Designing a minibinder against a Yersiniaceae N-acetyltransferase

The target is an N-acetyltransferase from Yersiniaceae: MSEAAVRVRRAQAEDYPQILALQHANVRDNLSPAERRQGFIVSALDNAQLTRINQALGVLVAVQDERVIGFVCLSPTHFTPRPPVVDTLLQVKNRHYFRNKPMSTQRLFLYGPVCVDHGWRGKGVLKQLYQGVQTFTRDRYDSGIAFIDNSNPHSLAAHVDGLGMTDIAGFTCNNRGYQMVAFAAG

The starting binder has 88 residues: MKLTLDELLKFIAFLISELFGDIKLSEKELKKLAKAAKNGDKKKFIKLTKKIVAKNKGLSENKKFSKDEISAMDDIFEEVKEANKYLR

This is the structural model for those sequences.
């Protein structure tokens, strides 16, 4: 049995302090040019939001030796409250197909925010989180959707080139550009 | 690609269950919701949804739904209306 394994599991309340600390470190680090390319978090999470997200669909953590080294939030598309960019995303998906079916006819969930500890980037943690998302959602959903800020090309490349998500379309919200990406739940 | 009626009804059931948890909806109830959405009748759609949810949860027909729940019902109505465009 490998001792170095990273494990992905559903978050528990005991994980929330580490999730918030990880998110805070990533927001602070996006002031550096190198870290800006890693996909800084636009919306700030708090303990109440983590609780609501985990109850509504789920929060997954990547764990190594009891340390949270990454997380991803998963939400129903009708989850409230939600930022205005999600409303725009949901309108844009009405005009697009994914896997030869209209997106508006699919059981969709929202993927994000996602964060990987800086020291663990490039070591497959994002892929393990993604595989966990697919396992976690395959019985209830058809596809996941996300938006990635165009100011964050590293995140776009990691999700599209790295994980094989589909870049569906660009859109704008409040004078900011985004790409909508989609992936199969199973 | 077009939807069968059965697929549309299952999609409606999925959307309502996402908001309210495990809700058993009859084929007749789902057809009424689909028809209200096809006709653009939001008021009827929401009224039917409230009635179905209250019955399934053993709540009073006079149950007052929160502002967030009503907003989510509006969202569901729009999603069903969009999906109806693809009905065979």
């Amino acid at each position: 049995m490998s001792e170095a394994a990273v494990r992905v599991r559903r978050a528990q309340a005991e994980d929330y302090p580490q999730i918030l600390a990880l998110q805070h470190a990533n927001v602070r680090d996006n002031l550096s040019p190198a870290e800006r390319r890693q996909g800084f978090i636009v919306s700030a999470l708090d303990n109440a939001q983590l609780t609501r997200i985990n109850q509504a669909l789920g929060v997954l953590v990547a764990v190594q030796d009891e340390r949270v080294i990454g997380f991803v939030c998963l939400s129903p598309t009708h989850f409230t409250p939600r930022p205005p960019v999600v409303d725009t995303l949901l309108q844009v998906k009405n005009r697009h197909y994914f896997r030869n079916k209209p997106m508006s006819t699919q059981r969709l969930f929202l993927y994000g925010p996602v964060c990987v500890d800086h020291g663990w980037r490039g070591k497959g943690v994002l892929k393990q989180l993604y595989q966990g998302v697919q396992t976690f959602t395959r019985d209830r959903y058809d596809s996941g959707i996300a938006f990635i800020d165009n100011s964050n090309p590293h995140s776009l490349a990691a999700h599209v080139d790295g994980l094989g998500m589909t870049d569906i379309a660009g859109f704008t919200c409040n004078n900011r550009g985004y790409q909508m990406v989609a992936f199969a739940a199973g | 690609m077009k939807l069968t009626l059965d697929e549309l009804l299952k999609f409606i059931a999925f959307l309502i269950s996402e908001l309210f948890g495990d809700i058993k909806l009859s084929e007749k109830e789902l057809k009424k919701l689909a028809k209200a959405a096809k006709n653009g009748d939001k008021k009827k759609f929401i009224k039917l949804t409230k009635k179905i949810v209250a019955k399934n949860k053993g709540l009073s027909e006079n149950k007052k739904f929160s502002k967030d729940e009503i907003s989510a019902m509006d969202d569901i109505f729009e999603e069903v209306k969009e999906a109806n465009k693809y009905l065979r």

The site includes the target's loop residues P76 and H78 to R82, helical residues K93 and N94, a stretch from K101 to L108, and R140 and Y141. The binder faces it with its first and fourth helices and its N-terminal loop. Every structure and outcome here is computed, and none is measured. Each mutant is built from the best design so far, the working design, and mutated positions are always the binder's.

Is the F11->L, Y86->H mutant predicted to outperform the starting design? No, it is on par. In the first helix, leucine keeps the phenylalanine's contact with target T105 but lets go of Q106. In the fourth, histidine lies against target P102 and T105 as tyrosine does. Both smaller side chains seem to cover enough surface, and the start remains the working design.

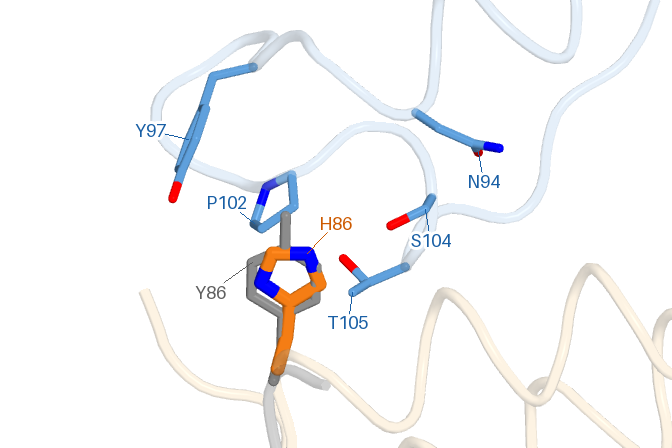
Y86->H near target P102, S104 and T105, with the old side chain gray, the new one orange and the target's residues blue. Only one of the repeated predictions is pictured each time, with dashes for its possible hydrogen bonds; the text goes by what most predictions agree on, which may be fewer bonds.

Imagine a version that differs only by L3->F and Y86->H. How would its predicted affinity compare? It is higher. Loop position 3 still touches target T105, now with a broad aromatic ring, while H86 adds a hydrogen bond to target S104. Either could help, though H86 brings no net gain alongside L11. Both mutations enter the working design.

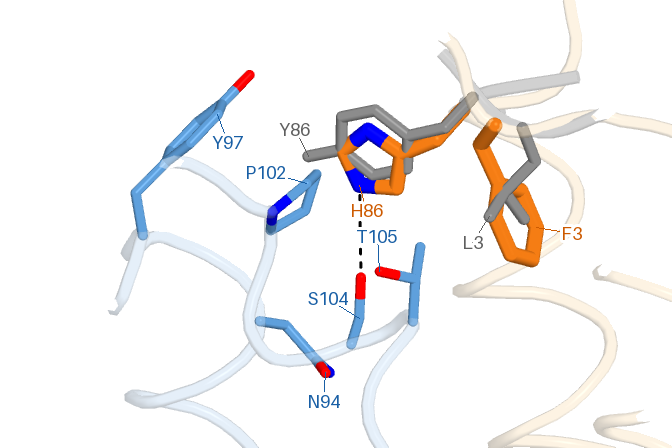
Y86->H and L3->F with target P102, S104 and T105.

Is the F11->S, E82->N mutant a stronger binder in the model? No, it is far weaker. The binder's F11 spans target T105, Q106 and R107, whereas serine holds no lasting contact. In the fourth helix, E82 rests against target N94, which the shorter asparagine only grazes. Losing the large hydrophobic side chain is a plausible cause, but both mutations remove contact.

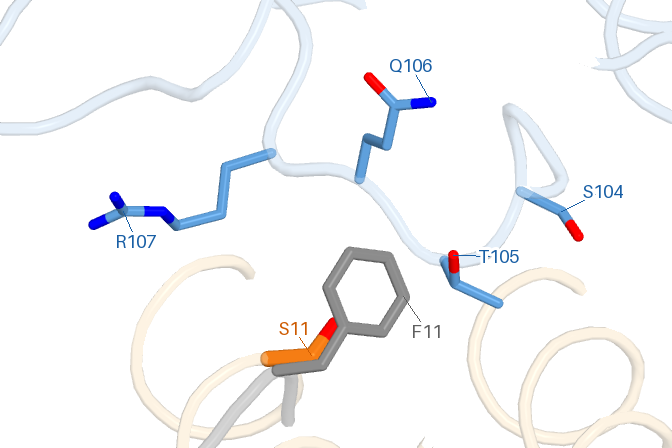
F11->S beside target T105, Q106 and R107.

Does F11->L with D75->E represent a predicted improvement? No, binding is neither better nor worse. Leucine again reaches only target T105, yet appears to suffice where serine may not. The longer acid at 75, in the fourth helix, keeps the salt bridge to target R82 and hydrogen bonds to H78. The binder's E79 also reaches that histidine while its E18 lets go, so the histidine largely trades partners.

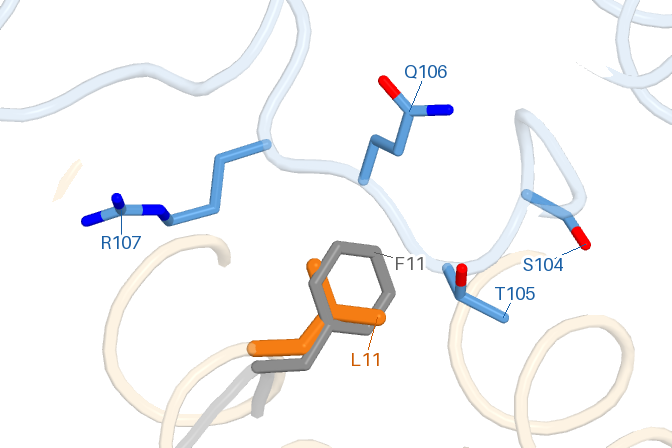
F11->L beside target T105, Q106 and R107.

How should F11->S with L19->E rank in predicted binding? Far below the working design. Serine again gives up target T105, Q106 and R107, and glutamate at 19, in the first helix, loses the leucine's contact with target H78. A second steep fall with S11 suggests that this position needs hydrophobic bulk.

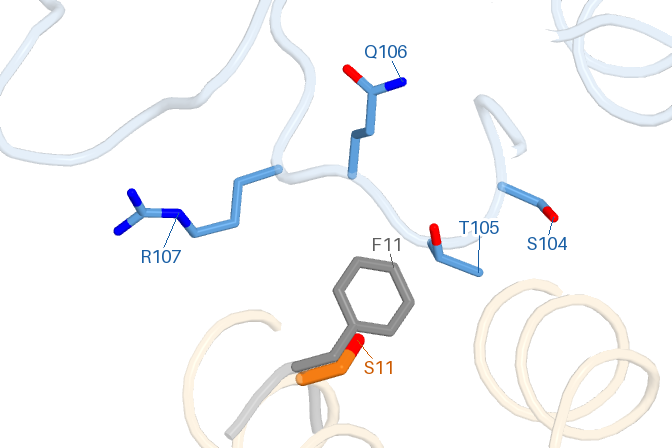
F11->S with the target stretch from S104 to R107.

Would D75->N with H86->Y be a predicted gain or a loss? Neither one. Asparagine exchanges the salt bridge for hydrogen bonds to target R82 and the backbone of H78, so a charge seems dispensable here. Tyrosine trades the hydrogen bond to target S104 for one to the backbone of N94, while still covering P102 and T105. The working design stands.

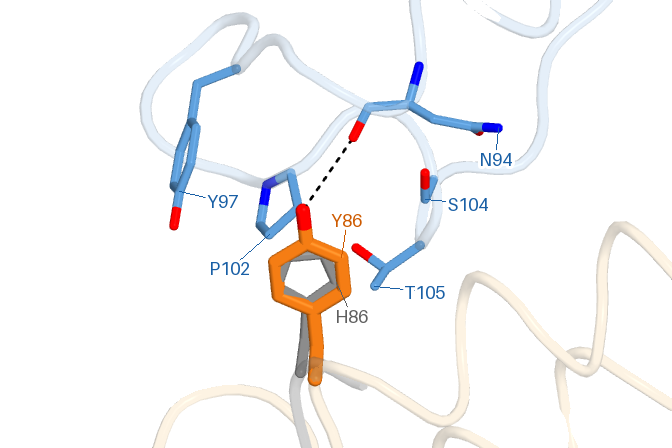
H86->Y among target N94, P102, S104 and T105.

Is it fair to expect the F3->L, H86->N mutant to outperform the working design? No, it underperforms. Both smaller residues still touch target T105, but asparagine lacks the hydrogen bond to S104, and the binder's E18 and L19 slip away from target H78. Rings at 3 and 86 may cover this patch better, though we cannot divide the loss between them.

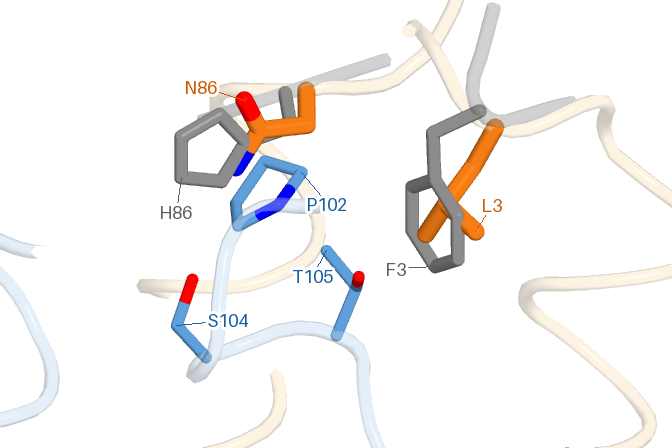
H86->N and F3->L with target P102, S104 and T105.

Suppose the only differences are L19->F and A83->I. What happens to predicted affinity? It is much lower. Phenylalanine merely brushes target H78, where leucine sits against it. Isoleucine at 83, in the fourth helix, touches target T105 as alanine does, but the binder's F11 loses T105 and its E18 loses H78. A branched side chain may crowd a snug spot, although the ring at 19 could also be responsible.

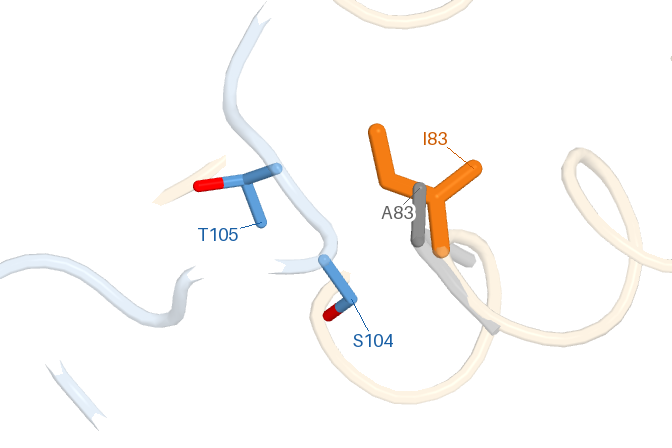
A83->I next to target S104 and T105.

Does the model make L19->N with D75->E a stronger binder? No, an equivalent one. Asparagine at 19 drops the contact with target H78, while E75 hydrogen bonds to that histidine and keeps the salt bridge to R82. Either the leucine matters little or the glutamate makes up for it.

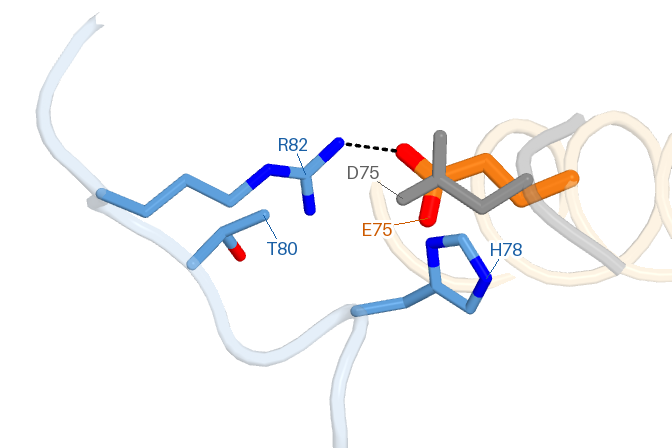
D75->E with target H78, T80 and R82.

Is the combination of L19->E, D68->E and A72->S a predicted improvement? No, it leaves binding about the same. Positions 19 and 72 lose target H78, and 68 loses its faint touch on T80, while the binder's E79 takes over from E18 at the histidine. Since E19 is tolerated here, S11 becomes the likelier cause of the earlier fall when the two are paired.

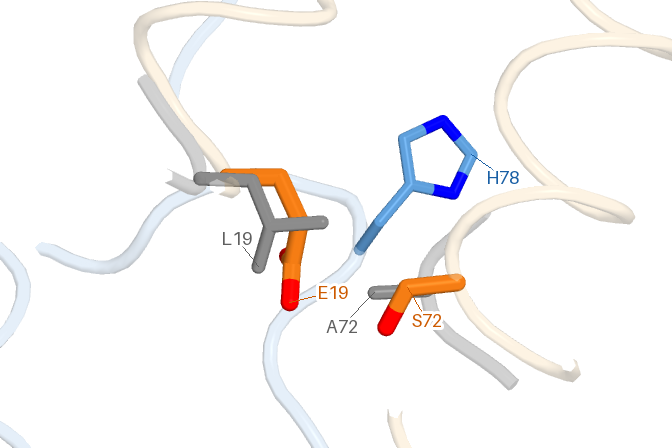
L19->E and A72->S around target H78.

Where should a mutant with E18->M, E82->L and A83->P rank in predicted binding? Far below the working design, with no reliable placement on the target. The binder's E18, in the first helix, normally nestles against target P76, H78 and Y141 and hydrogen bonds to the latter two, which methionine cannot readily imitate. Leucine puts a nonpolar group where E82 meets target N94, and proline may distort the fourth helix beside target T105. Any of these could contribute.

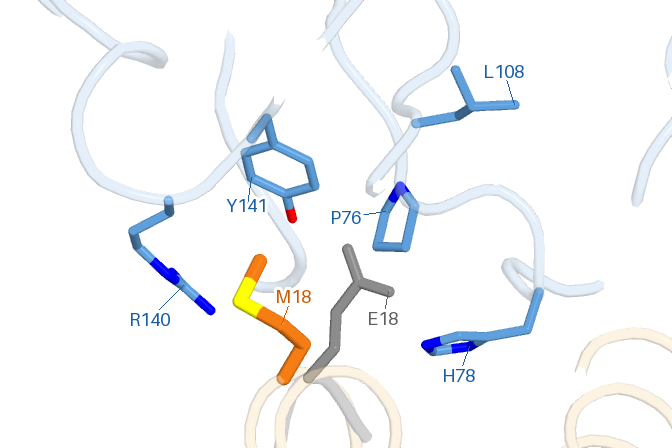
E18->M, laid onto the working design's pose, with target P76, H78 and Y141.

Would L15->R with E18->G be a gain or a loss in the model? A large loss, and again the binding pose is uncertain. Glycine removes the side chain that reaches target H78 and Y141, and tends to loosen a helix. Arginine puts a long, charged group where leucine only skims target H78. Both mutants lacking E18 fare badly, which suggests an anchoring role without isolating it.

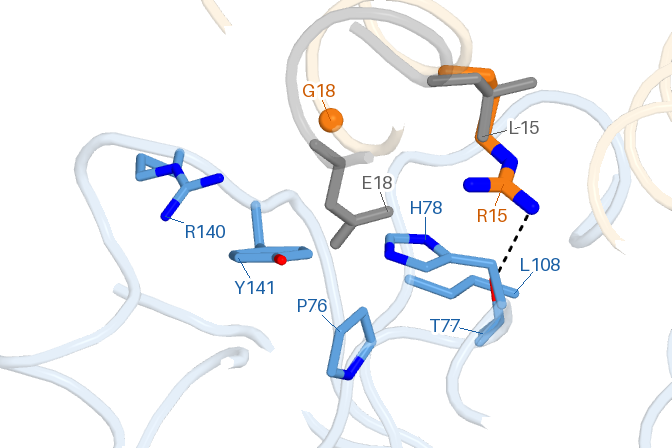
E18->G and L15->R near target P76, H78 and Y141.

Can we expect F11->D, D75->N and E79->P together to outperform the working design? No, they underperform badly, and the model cannot settle on a complex. Aspartate puts a charge where F11 covers target T105 to R107. Proline removes the salt bridge from E79 to target K93 and may kink the fourth helix. N75, which replaces the acid facing target R82, is tolerated in another mutant and so is the least suspect.

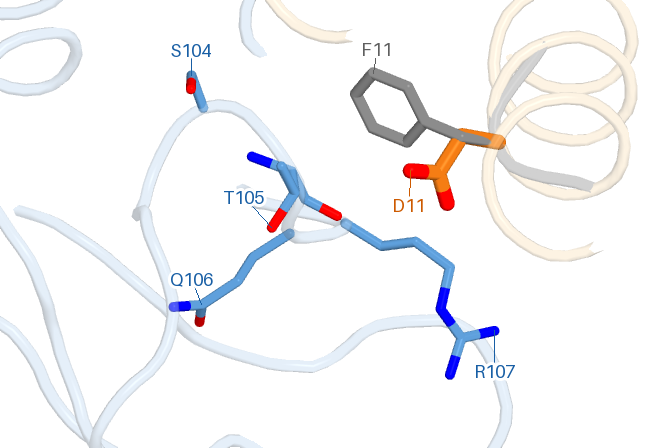
F11->D, laid onto the working design's pose, with target T105, Q106 and R107.

Picture a binder changed only by A72->S and H86->Y. How does its predicted affinity compare? It is roughly unchanged. Serine leaves target H78 and just reaches T80. Tyrosine keeps target P102 and T105 without the hydrogen bond to S104. Either ring seems to serve at 86, which hints that F3 supplies much of the earlier gain.

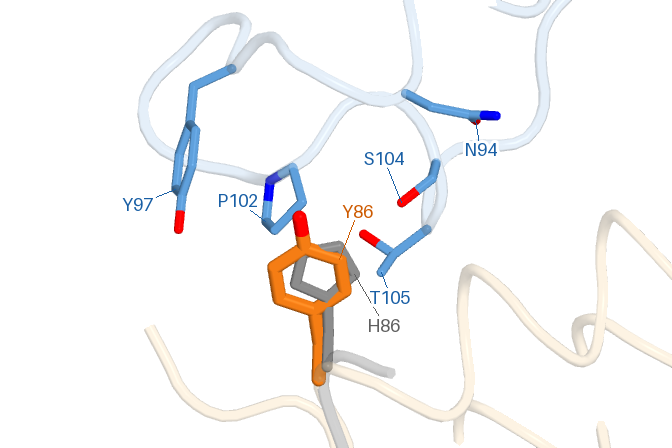
H86->Y near target P102, S104 and T105.

Is the F3->L, F14->V mutant predicted to bind more strongly? No, far more weakly. Leucine still meets target T105, valine in the first helix still meets R107 and Y141, and the binder's E7 even gains a salt bridge to target K101. Apart from E18 losing some contact with target H78, the contacts explain little. Valine probably covers much less of the flat arginine and tyrosine groups than phenylalanine does, and L3 may add to the cost.

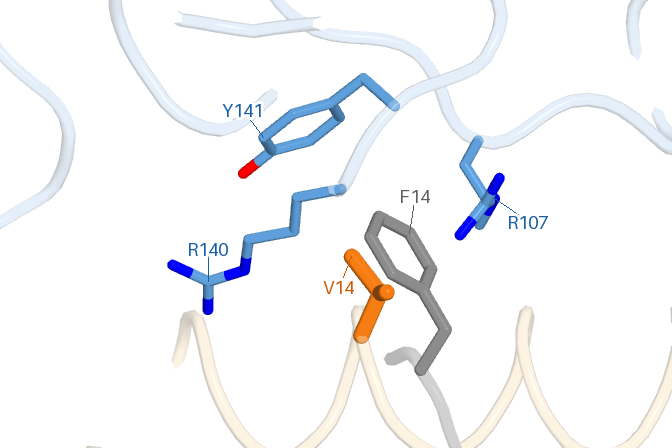
F14->V facing target R107, R140 and Y141.

Do S17->D, A72->S and D75->N improve predicted binding? Yes, they do. In the first helix, S17 has no stable partner, whereas aspartate forms a salt bridge with target R140. S72 exchanges contact with target H78 for a hydrogen bond to the backbone of T80, and N75 hydrogen bonds to R82 and the backbone of H78. The binder's L15 also engages H78 as its L19 shifts to target F79. S72 and N75 each appear in mutants that only draw level, so D17 is an attractive explanation, but the three may cooperate. All are kept.

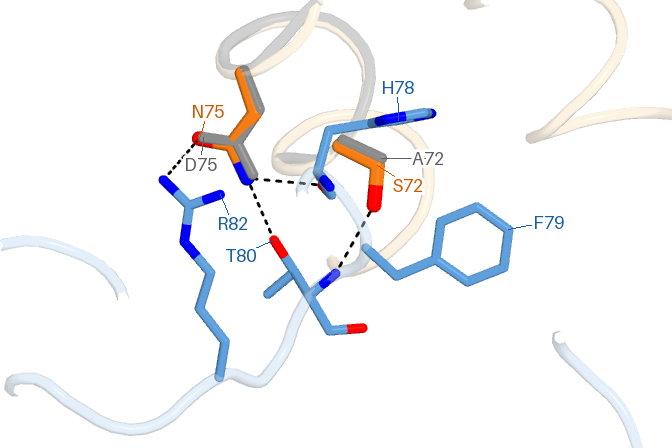
D75->N and A72->S with target H78, F79, T80 and R82.

That mutant is the best design overall. It carries L3->F, S17->D, A72->S, D75->N and Y86->H, has a confidently modelled interface, and is predicted to bind better than the start: MKFTLDELLKFIAFLIDELFGDIKLSEKELKKLAKAAKNGDKKKFIKLTKKIVAKNKGLSENKKFSKDEISSMDNIFEEVKEANKHLR

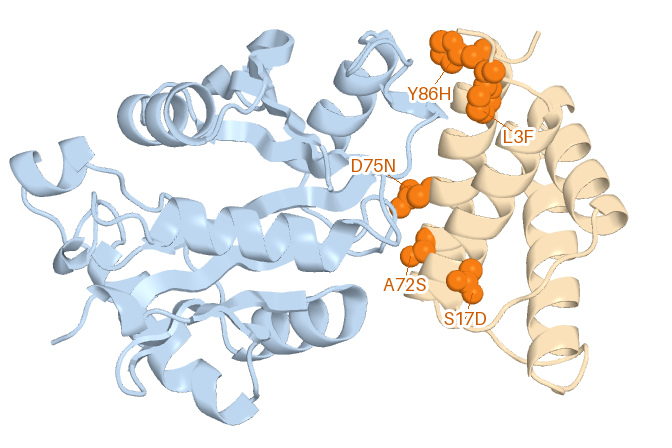
The whole final complex, with the target pale blue, the binder pale orange and the side chains that differ from the start as orange spheres.

So what does this target want? Around its T105, the predictions favor a hydrophobic cover from the binder: phenylalanine at 3, phenylalanine or leucine at 11, a small alanine at 83, and histidine or tyrosine at 86. Near target R107, R140 and Y141, they favor phenylalanine at 14, glutamate at 18 and probably an acid at 17. Along the target loop from H78 to R82, the best design uses serine at 72 and asparagine at 75 to hydrogen bond to the backbone, though 75 also accepts either acid, and 19 tolerates polar residues. It keeps the glutamates at 79 and 82 facing target K93 and N94.

The predictions disfavor small polar or charged residues at 11, smaller side chains at 3 and 14, replacing E18, bulk at 83 and proline in the fourth helix. Each of those warnings is an inference from mutations made in combination.